# Antibody replacements at the surface of Immunity protein 8

The target is Immunity protein 8 from Bacillaceae, and the sequence used may represent one domain of it. Its binding site consists mainly of strands, flanked by loops and part of a helix, and mixes acidic with hydrophobic side chains.

Target sequence: MIIPKLYDLFILEEEWGKYEKDFKVTVEAFIGSNGKEEHEEVFTFYVVSPTYLDVVTAKSSVEVGRGLIIMKDFNIGVVETQITRLLPHCSGDTWEKVSMLLNRYGYGEYEKHPFL

The binder is an antibody Fv, numbered sequentially along each chain.

Starting heavy (VH) and light (VL) sequences: VH: EVQLVESGPALVKPTQTLTLTCSFSGFSLSASYVILSWIRQPPGKALEWLALINVFGSSKYITYSSSLKTRLTISKDTSKSQVVLTMTNMDPVDTATYYCARMDRDESVLNKYLDLWGRGTLVTVSS VL: QPVLTQPPSASGTPGQRVTISCSGSSSNIGNYYVSWYQQVPGTAPKLLIYGNDERPSGVPDRFSGSKSATSASLAISGLQSEDEADYYCAALVYRGGPHYVFGGGTKLTVL

Folding the sequences together gives this model.
């Protein structure tokens, strides 16, 4: 049983609107196997505000939400906590299974090359 | 038992490229995520962080000081237990002691610190 | 990027308590974990405090750290002559990829 562990988290990009409550912050999470070091993968999450979603859907009418962490006020420590709470639910016998489960919530770097 | 040892030339001429090597040993294979950094200190002046690299993970986690990034390249060779820093176009103001240091972390990945330092190597750029 | 600002010097007499401040150029140092390093002249720096207030093994408890929303502080109680050194605060910046920032350093003189 592989239980994924968060090893690093940083902000790649930030988009802020006219007001501080309109944001989309792209974060990258470095996630790997717990214990022995055999697997690692970067997962991208998009941290967005309800205001950001309101603005975007006013233009597009609808959005498909994958990789979203929705919060009123941006706080990187809260983002870390939420990702860490997801990880035990993404356990599996192989890294491929773990990665597949994590891709429900974020965008893994190996998703486009699962068989290479 | 963990050790970091810096090596490189003691004297460099202006415009030359400096190559520094950090040799590391004694890292546990149970340590699943290791970051090494280079830091420099001109004589009598403050510490200045230069670069970091994830030693046992993806090399796309390389970061450089914004003011120096056009002159810096960091790489790793895990088969030799080495990290290499190159700095192009050396100038007398780059005269400094160069340190290699290990960056560790706490329960929060946002809490990172340099828990082990090499002894440093002095590089003098002739005027 | 935040710039970490320290007073260039501090002094005290043996037995006194001395505090060294560290403030960020941005308004909210409270979003960062601060570390402190001690450097005795002619030697490599050594980790003194991490995580704002945690001491690694081997660091005496007369060294303590604290942090508010606007500043971090290193306190040295019961000052001793061997505490004469340079002290640096530092933090990991997680914006634009991970990078590390040092303060300008504080030279502590024990009178």
């Amino acid at each position: 049983m592989i239980i994924p562990k968060l090893y690093d988290l940083f902000i790649l990009e930030e988009e802020w609107g006219k007001y501080e409550k309109d944001f989309k912050v792209t974060v990258e999470a470095f996630i790997g196997s717990n214990g022995k070091e055999e697997h690692e993968e970067v997962f991208t999450f998009y941290v967005v505000s309800p205001t950001y979603l309101d603005v975007v859907t006013a233009k597009s009418s609808v959005e498909v939400g994958r990789g979203l962490i929705i919060m009123k006020d941006f706080n990187i420590g809260v983002v870390e906590t939420q990702i860490t709470r997801l990880l035990p639910h993404c356990s599996g016998d192989t890294w491929e299974k773990v990665s597949m489960l994590l891709n429900r919530y974020g965008y893994g770097e190996y998703e486009k090359h699962p068989f290479l | 038992e963990v050790q970091l040892v810096e090596s490189g030339p003691a004297l460099v001429k202006p415009t030359q490229t400096l190559t520094l090597t950090c040799s590391f040993s004694g890292f546990s294979l149970s340590a699943s995520y290791v970051i090494l950094s280079w830091i420099r200190q001109p004589p009598g002046k403050a510490l200045e962080w230069l670069a970091l690299i994830n030693v046992f993970g993806s090399s796309k986690y390389i970061t450089y000081s914004s003011s120096l990034k056009t002159r810096l390249t960091i790489s790793k060779d895990t088969s030799k237990s080495q990290v290499v820093l190159t700095m192009t176009n050396m100038d007398p103001v780059d005269t400094a002691t160069y340190y290699c240091a290990r960056m560790d972390r706490d329960e929060s990945v946002l809490n990172k610190y340099l828990d082990l330092w090499g002894r440093g190597t002095l590089v003098t750029v002739s005027s | 990027q935040p710039v970490l600002t320290q007073p260039p010097s501090a002094s005290g007499t043996p037995g006194q308590r001395v505090t060294i401040s560290c403030s960020g150029s941005s308004s909210n140092i409270g979003n960062y974990y601060v570390s402190w390093y001690q450097q005795v002249p002619g030697t490599a720096p050594k980790l003194l405090i991490y995580g704002n207030d945690e001491r690694p093994s081997g660091v005496p408890d007369r060294f303590s750290g604290s942090k508010s929303a606007t500043s971090a502080s290193l306190a040295i109680s019961g000052l001793q002559s061997e505490d004469e050194a340079d002290y640096y605060c530092a933090a990991l910046v997680y914006r634009g990829g991970p990078h590390y920032v040092f303060g300008g350093g504080t030279k502590l003189t024990v009178l």

All structures and binding effects described here come from computation rather than measurement. Initially, heavy CDR-H3 meets target L6 through L9, I76 and E80, while CDR-H1 meets Y7 and D8, and CDR-H2 meets F10, F30 and E40. Light CDR-L3 reaches target F10, I11, E14 and I76. Each step modifies the parent sequence, meaning the best design so far, and is compared with it.

## Step 1: heavy S59->L

Heavy S59->L appears neutral for predicted binding. The CDR-H2 serine has no persistent target contact, whereas leucine rests against target F30. This added hydrophobic contact brings no evident benefit, and the parent sequence stands.

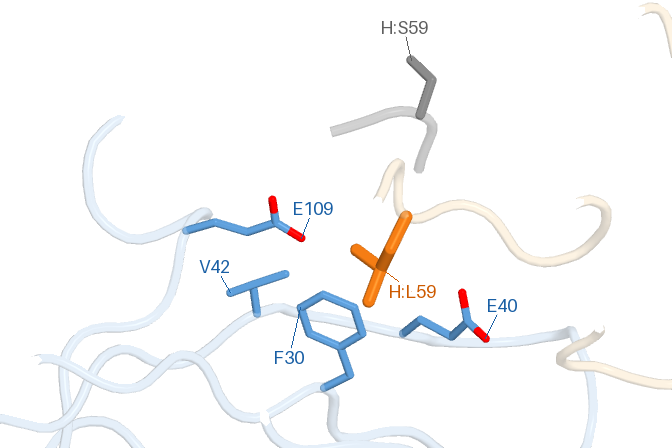
Heavy S59->L near target F30, E40, V42 and E109, with the old binder overlaid on the new pose, the old side chain gray, the new one orange and target residues blue. In every panel, a dashed line is a polar contact in that particular model; only those that persist from model to model count as bonds in the text.

## Step 2: heavy Y33->I and R105->N

The model estimates that heavy Y33->I with R105->N boosts binding. In CDR-H1, isoleucine keeps the tyrosine's contact with target Y7 but gives up its packing and hydrogen bond with D8. In CDR-H3, arginine lies against target Y7 and close to the positively charged K5, while asparagine makes no lasting contact. Relief of charge repulsion may contribute, although the pairing prevents assigning credit. Both replacements are carried forward.

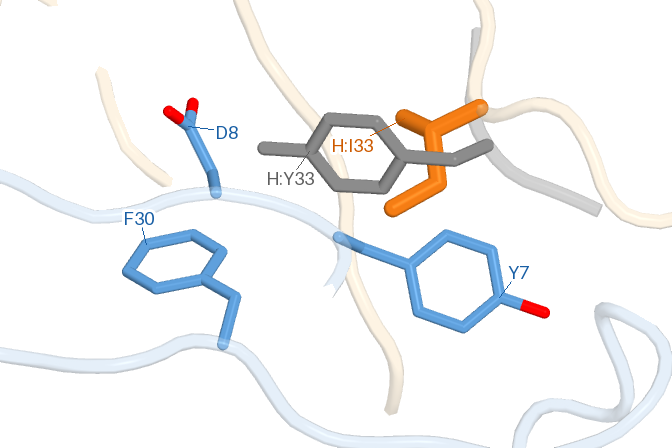
Heavy Y33->I with target Y7, D8 and F30.

## Step 3: light Y94->I and R95->W

After light Y94->I and R95->W, the binder is predicted to hold the target more loosely than the parent sequence does. In CDR-L3, Y94 contacts target F10, I11 and I76 and forms a backbone hydrogen bond with I11, whereas isoleucine retains only the I11 packing. Tryptophan loses the arginine's salt bridge to target E14 and its contact with I11. The backbone bond from light G97 to target I11 also disappears, suggesting a less securely anchored loop. Neither replacement is kept.

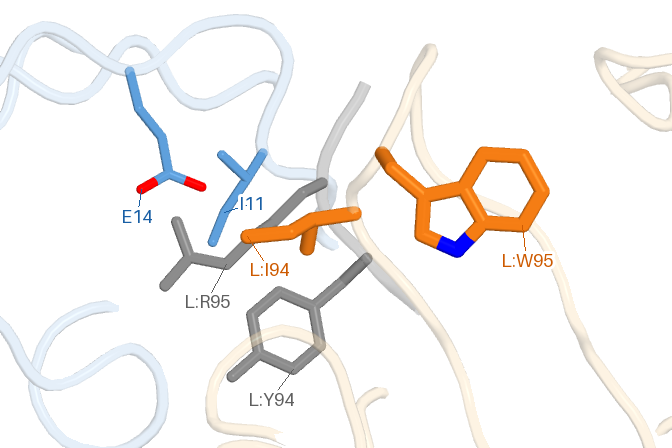
Light Y94->I and R95->W with target I11 and E14, the old binder overlaid on the new pose.

## Step 4: heavy F56->L and V109->L

Heavy F56->L with V109->L appears to compromise predicted binding severely. F56, in CDR-H2, only grazes target E40 here, and leucine has no stable contact. In CDR-H3, L109 preserves the valine's contacts with target L6 and Y7 and its backbone bond to E80, but loses D8 and L9. The compact, beta-branched valine may fit this strand better, though either replacement could be responsible. Both are discarded.

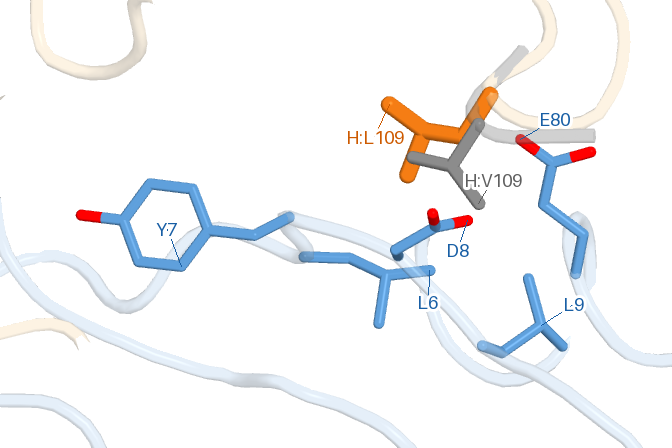
Heavy V109->L with target L6, Y7, D8, L9 and E80.

## Step 5: heavy I35->K and N54->L

Heavy I35->K with N54->L is estimated to strengthen binding. In CDR-H1, a marginal isoleucine contact with target D8 becomes a lysine salt bridge. In CDR-H2, an unengaged asparagine gives way to a leucine lying against target D8, F10 and F30. Heavy L52 also gains contact with target F10, and heavy Y61 bonds to the I11 backbone, although light Y94 loses its F10 contact and I11 bond. Charge pairing and coverage of aromatic surface are both plausible contributors. The pair enters the parent sequence.

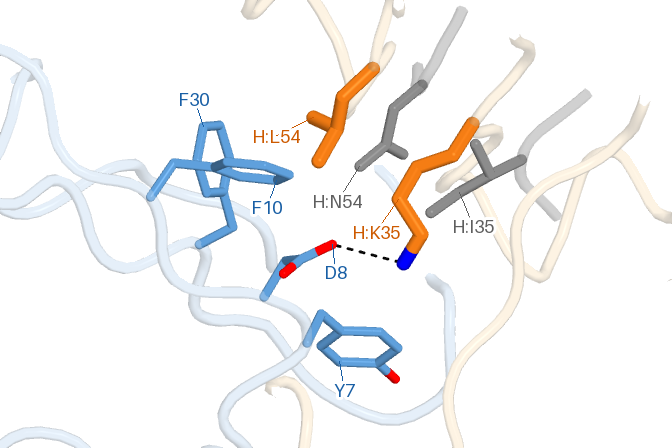
Heavy N54->L and I35->K with target Y7, D8, F10 and F30.

## Step 6: heavy N105->W

With heavy N105->W, the modelled hold on the target is looser than that of the parent sequence. Both side chains merely brush target Y7, so the large ring adds no substantial packing. Heavy K35 even gains a hydrogen bond to the target Y7 backbone, and the contacts leave the decline unexplained. Asparagine stays.

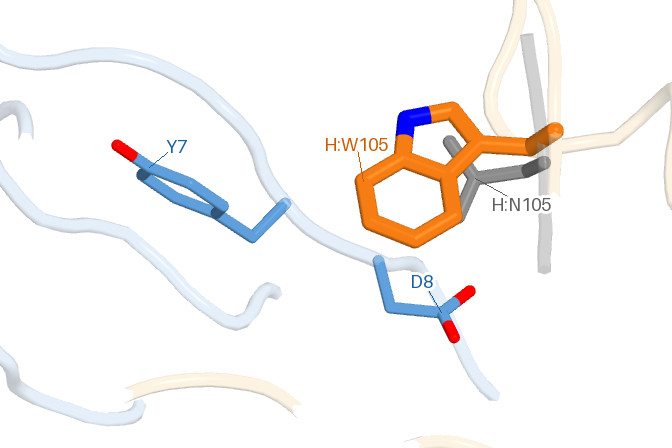
Heavy N105->W with target Y7 and D8.

## Step 7: light R95->K

Light R95->K appears to weaken predicted binding. Arginine forms a salt bridge with target E14 and lies against W16, while lysine only skims E14. Heavy Y61 gains a bond to target E28, but heavy L52 and L54 lose packing. Positive charge alone seems insufficient, perhaps because the longer arginine, with its flat guanidinium group, can serve both the carboxylate and the ring. Arginine is retained.

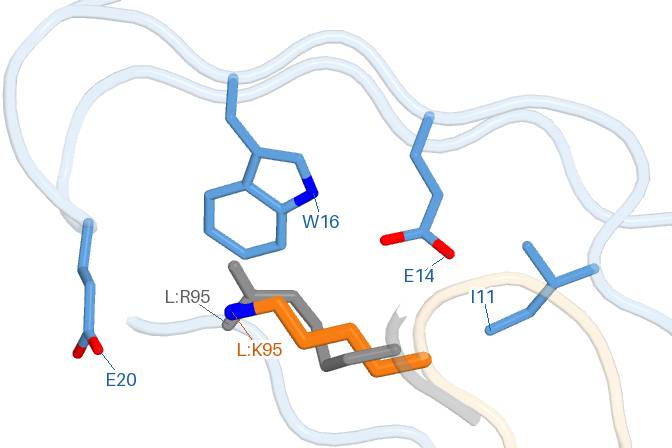
Light R95->K with target I11, E14, W16 and E20.

## Step 8: heavy L52->I and Y61->G

The model estimates that heavy L52->I with Y61->G diminishes binding. Isoleucine loses the leucine's contact with target F10. Glycine removes a ring that covers target F10 and F30 and bonds to the I11 backbone, leaving only a faint F30 contact. Neighboring heavy L54 and F56 lose packing too, suggesting that these CDR-H2 side chains work as a cluster. The parent sequence is unchanged.

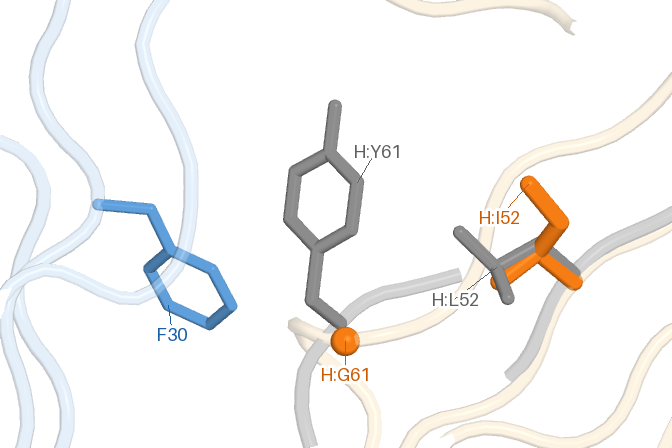
Heavy Y61->G and L52->I with target F30, the old binder overlaid on the new pose.

## Step 9: heavy A31->G and E107->V

After heavy A31->G and E107->V, the binder is expected to hold about as tightly as the parent sequence. In CDR-H1, alanine is unengaged and glycine just reaches target G35. In CDR-H3, glutamate and valine both graze target E80. Both positions appear peripheral, and neither replacement is adopted.

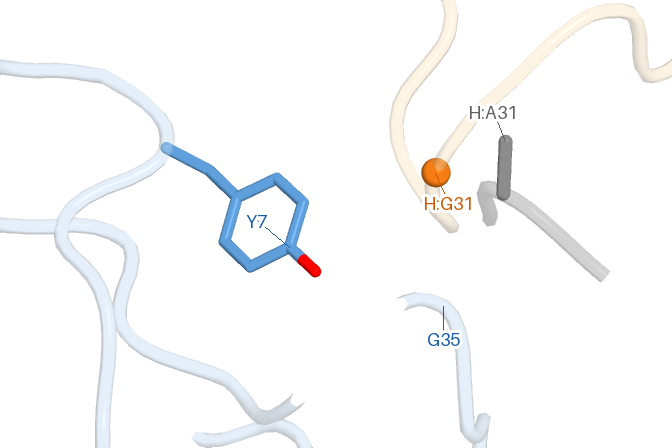
Heavy A31->G with target Y7 and G35.

## Step 10: heavy L110->Q

Heavy L110->Q appears to reduce predicted binding. This CDR-H3 leucine rests against I76 and E80 in the target helix. Glutamine keeps the I76 contact and hydrogen-bonds to E80, but adjacent heavy V109 loses target L6 and Y7. The new polar bond probably cannot repay the lost hydrophobic packing, and leucine remains.

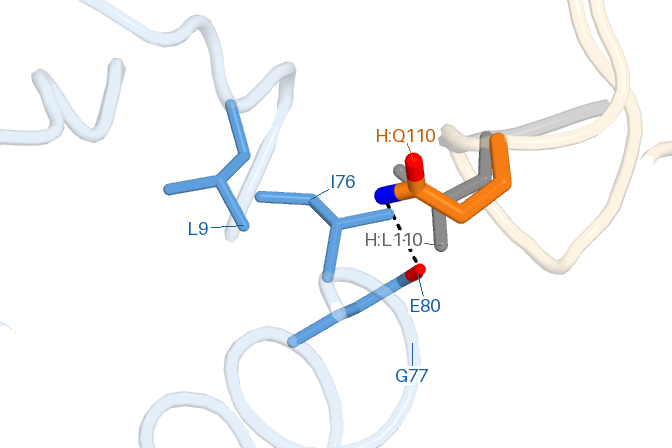
Heavy L110->Q with target L9, I76, G77 and E80.

## Step 11: heavy G57->Q and V109->K

Heavy G57->Q with V109->K is estimated to diminish binding sharply. In CDR-H2, the glycine's backbone bond to target E40 gives way to glutamine contacts with E38 and E40 and a bond to the H39 backbone. Lysine preserves the valine's contacts with target L6 through L9 and E80. Elsewhere, some hydrogen bonds form and others break, so the contacts do not readily explain a loss this large. Burying a charge, or straining a loop that depends on glycine, could be the cause. Both replacements are dropped.

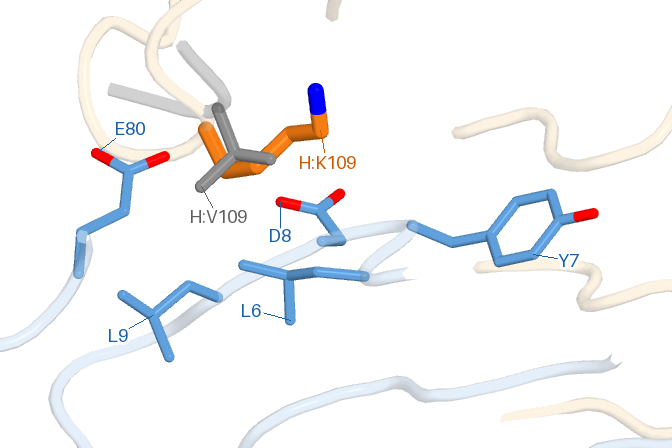
Heavy V109->K with target L6, Y7, D8, L9 and E80.

## Step 12: heavy K35->L and S59->W

Following heavy K35->L and S59->W, the predicted grip is looser than that of the parent sequence. Leucine exchanges the salt bridge to target D8 for contact with F10. Tryptophan trades the serine's hydrogen bond to target E109, present in this parent, for packing against F30, E40, E41 and V42. Heavy L52 and L54 both lose target F10. The added nonpolar surface apparently fails to offset these losses, and the pair is not kept.

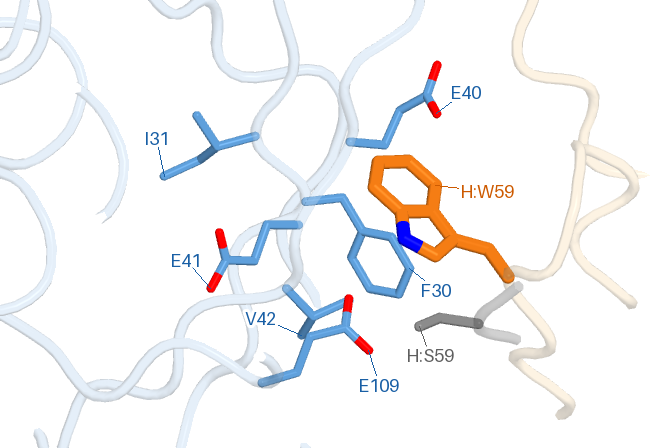
Heavy S59->W with target F30, I31, E40, E41, V42 and E109.

## Step 13: heavy S30->G and I33->T

Heavy S30->G with I33->T appears to compromise predicted binding. CDR-H1 position 30 has no persistent target contact in either form. At position 33, the smaller, polar threonine only brushes target Y7, which isoleucine covers. Heavy L52 and K112 also lose target F10, and heavy S59 loses E109. Poorer coverage of Y7 may matter, though a more flexible loop could also contribute. The parent sequence stands.

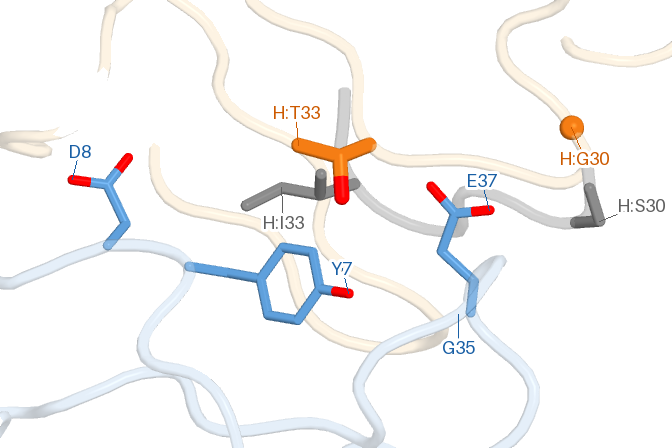
Heavy I33->T and S30->G with target Y7, D8, G35 and E37.

## Step 14: heavy S32->N and S59->R

The model estimates that heavy S32->N with S59->R leaves binding essentially unchanged. Position 32 in CDR-H1 shifts its marginal contacts from target G35 and E40 to E37. R59 replaces the hydrogen bond to target E109 with salt bridges to E28 and E109, and touches V42. Meanwhile, heavy K35 loses its bridge to target D8, heavy I33 loses Y7 and heavy L52 loses F10. Gains and losses may cancel, and neither replacement is carried forward.

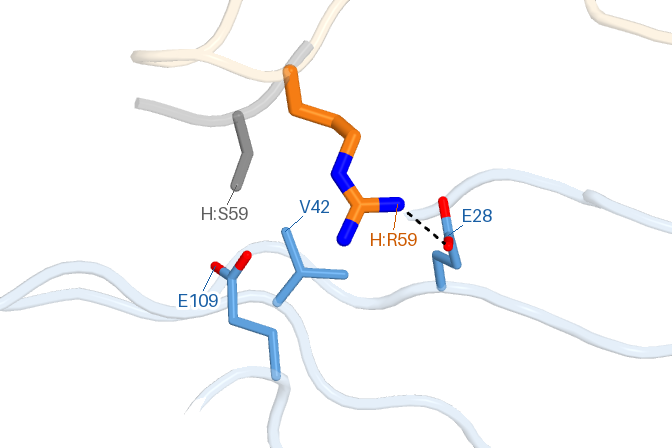
Heavy S59->R with target E28, V42 and E109.

## Step 15: heavy S30->Y and F56->R

After heavy S30->Y and F56->R, the binder is predicted to hold more loosely than the parent sequence. Position 30 remains unengaged. In this parent, F56 spans target Y7, F30, I31, E40 and E41, whereas arginine bonds to the G35 backbone and forms a salt bridge with E40. The pose shifts, and heavy L52, S59 and Y61 each lose an interaction. A charge pair seems a poor substitute for the ring's broad packing, and both replacements are rejected.

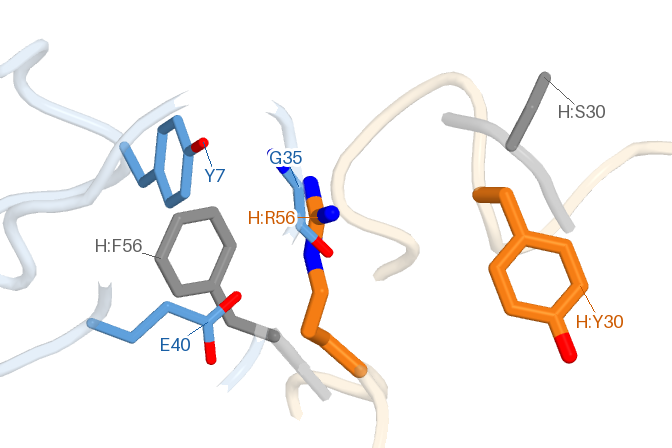
Heavy F56->R and S30->Y with target Y7, G35 and E40, the old binder overlaid on the new pose.

## Step 16: heavy L54->V and light Y94->W

Heavy L54->V with light Y94->W appears neutral for predicted binding. Valine keeps target F10 and F30 but loses D8. Tryptophan extends the tyrosine's contact with target I76 to L9 and I11, while heavy L52, V109 and K112 lose some packing. Both replacements preserve the general character of the side chain, which may explain the tolerance, although opposing effects are also possible. The parent sequence is retained.

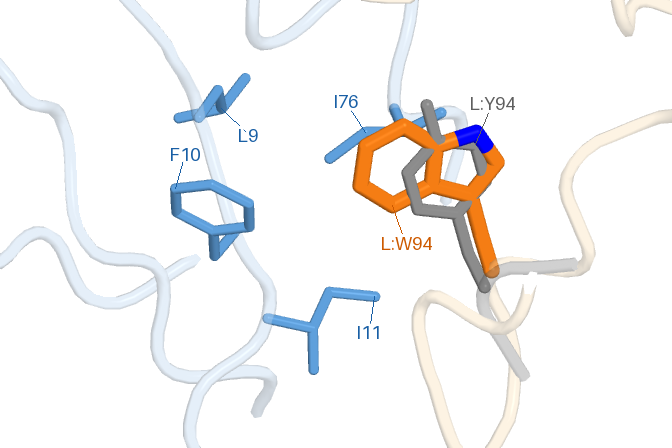
Light Y94->W with target L9, F10, I11 and I76.

## Step 17: light P98->N

Light P98->N is estimated to boost binding. The CDR-L3 proline contacts target F10. Asparagine preserves that contact, adds I11 and hydrogen-bonds to the I11 backbone, while heavy Y61 loses its own bond there. Unlike proline, asparagine can donate hydrogen bonds, and it may be a better-placed partner for this strand than Y61. The replacement is carried forward.

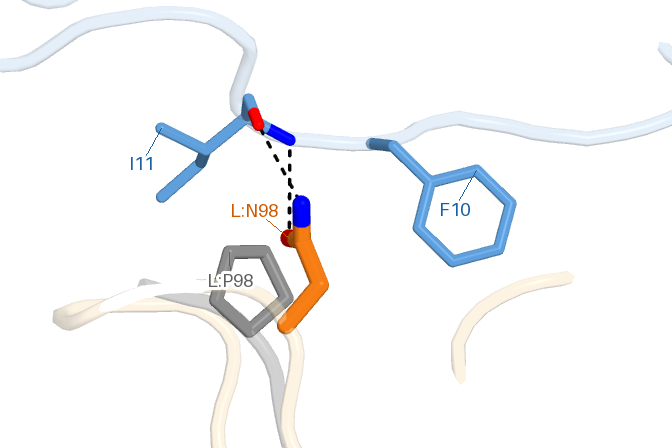
Light P98->N with target F10 and I11.

## The resulting design

The best design overall combines heavy Y33->I, I35->K, N54->L and R105->N with light P98->N. It is predicted to bind far better than the starting design, and its interface is modelled with confidence.

Final sequences: VH: EVQLVESGPALVKPTQTLTLTCSFSGFSLSASIVKLSWIRQPPGKALEWLALILVFGSSKYITYSSSLKTRLTISKDTSKSQVVLTMTNMDPVDTATYYCARMDNDESVLNKYLDLWGRGTLVTVSS VL: QPVLTQPPSASGTPGQRVTISCSGSSSNIGNYYVSWYQQVPGTAPKLLIYGNDERPSGVPDRFSGSKSATSASLAISGLQSEDEADYYCAALVYRGGNHYVFGGGTKLTVL

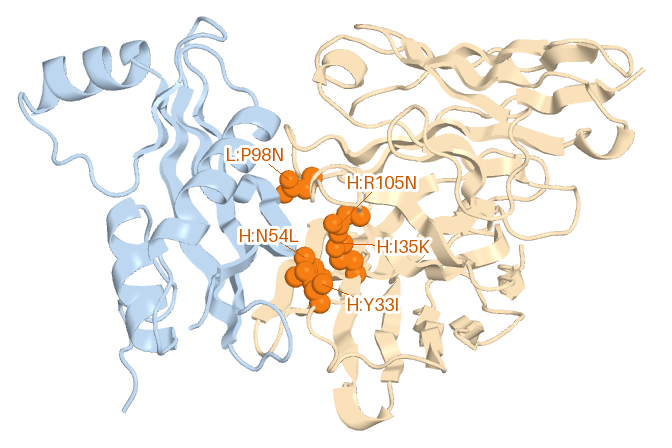
The whole final complex, with the target pale blue, the binder pale orange and side chains that differ from the start shown as orange spheres.

## What the predictions favor

The predictions favor hydrophobic coverage of target Y7, F10 and F30, supplied by heavy I33, L52, L54, F56 and Y61. They also favor compact heavy V109 against the target L6 to D8 segment and nonpolar heavy L110 against the helix at I76. An aromatic ring at light 94 appears to suit target I11 and I76. Many of these preferences are inferred from paired replacements.

The favored polar interactions are specific: heavy K35 and K112 pair with target D8, light R95 reaches E14 and E20, and light N98 bonds to the I11 backbone. Heavy S108 and the V109 backbone bond to target E80.

The predictions argue against lysine at light 95, glutamine at heavy 110 and tryptophan at heavy 105. They also suggest caution in stripping side chains from the CDR-H2 cluster or enlarging heavy V109, which is replaced in both of the steepest predicted losses. Extra contacts from heavy 59 bring no predicted gain in any variant tried, so new interactions are best judged together with those they displace.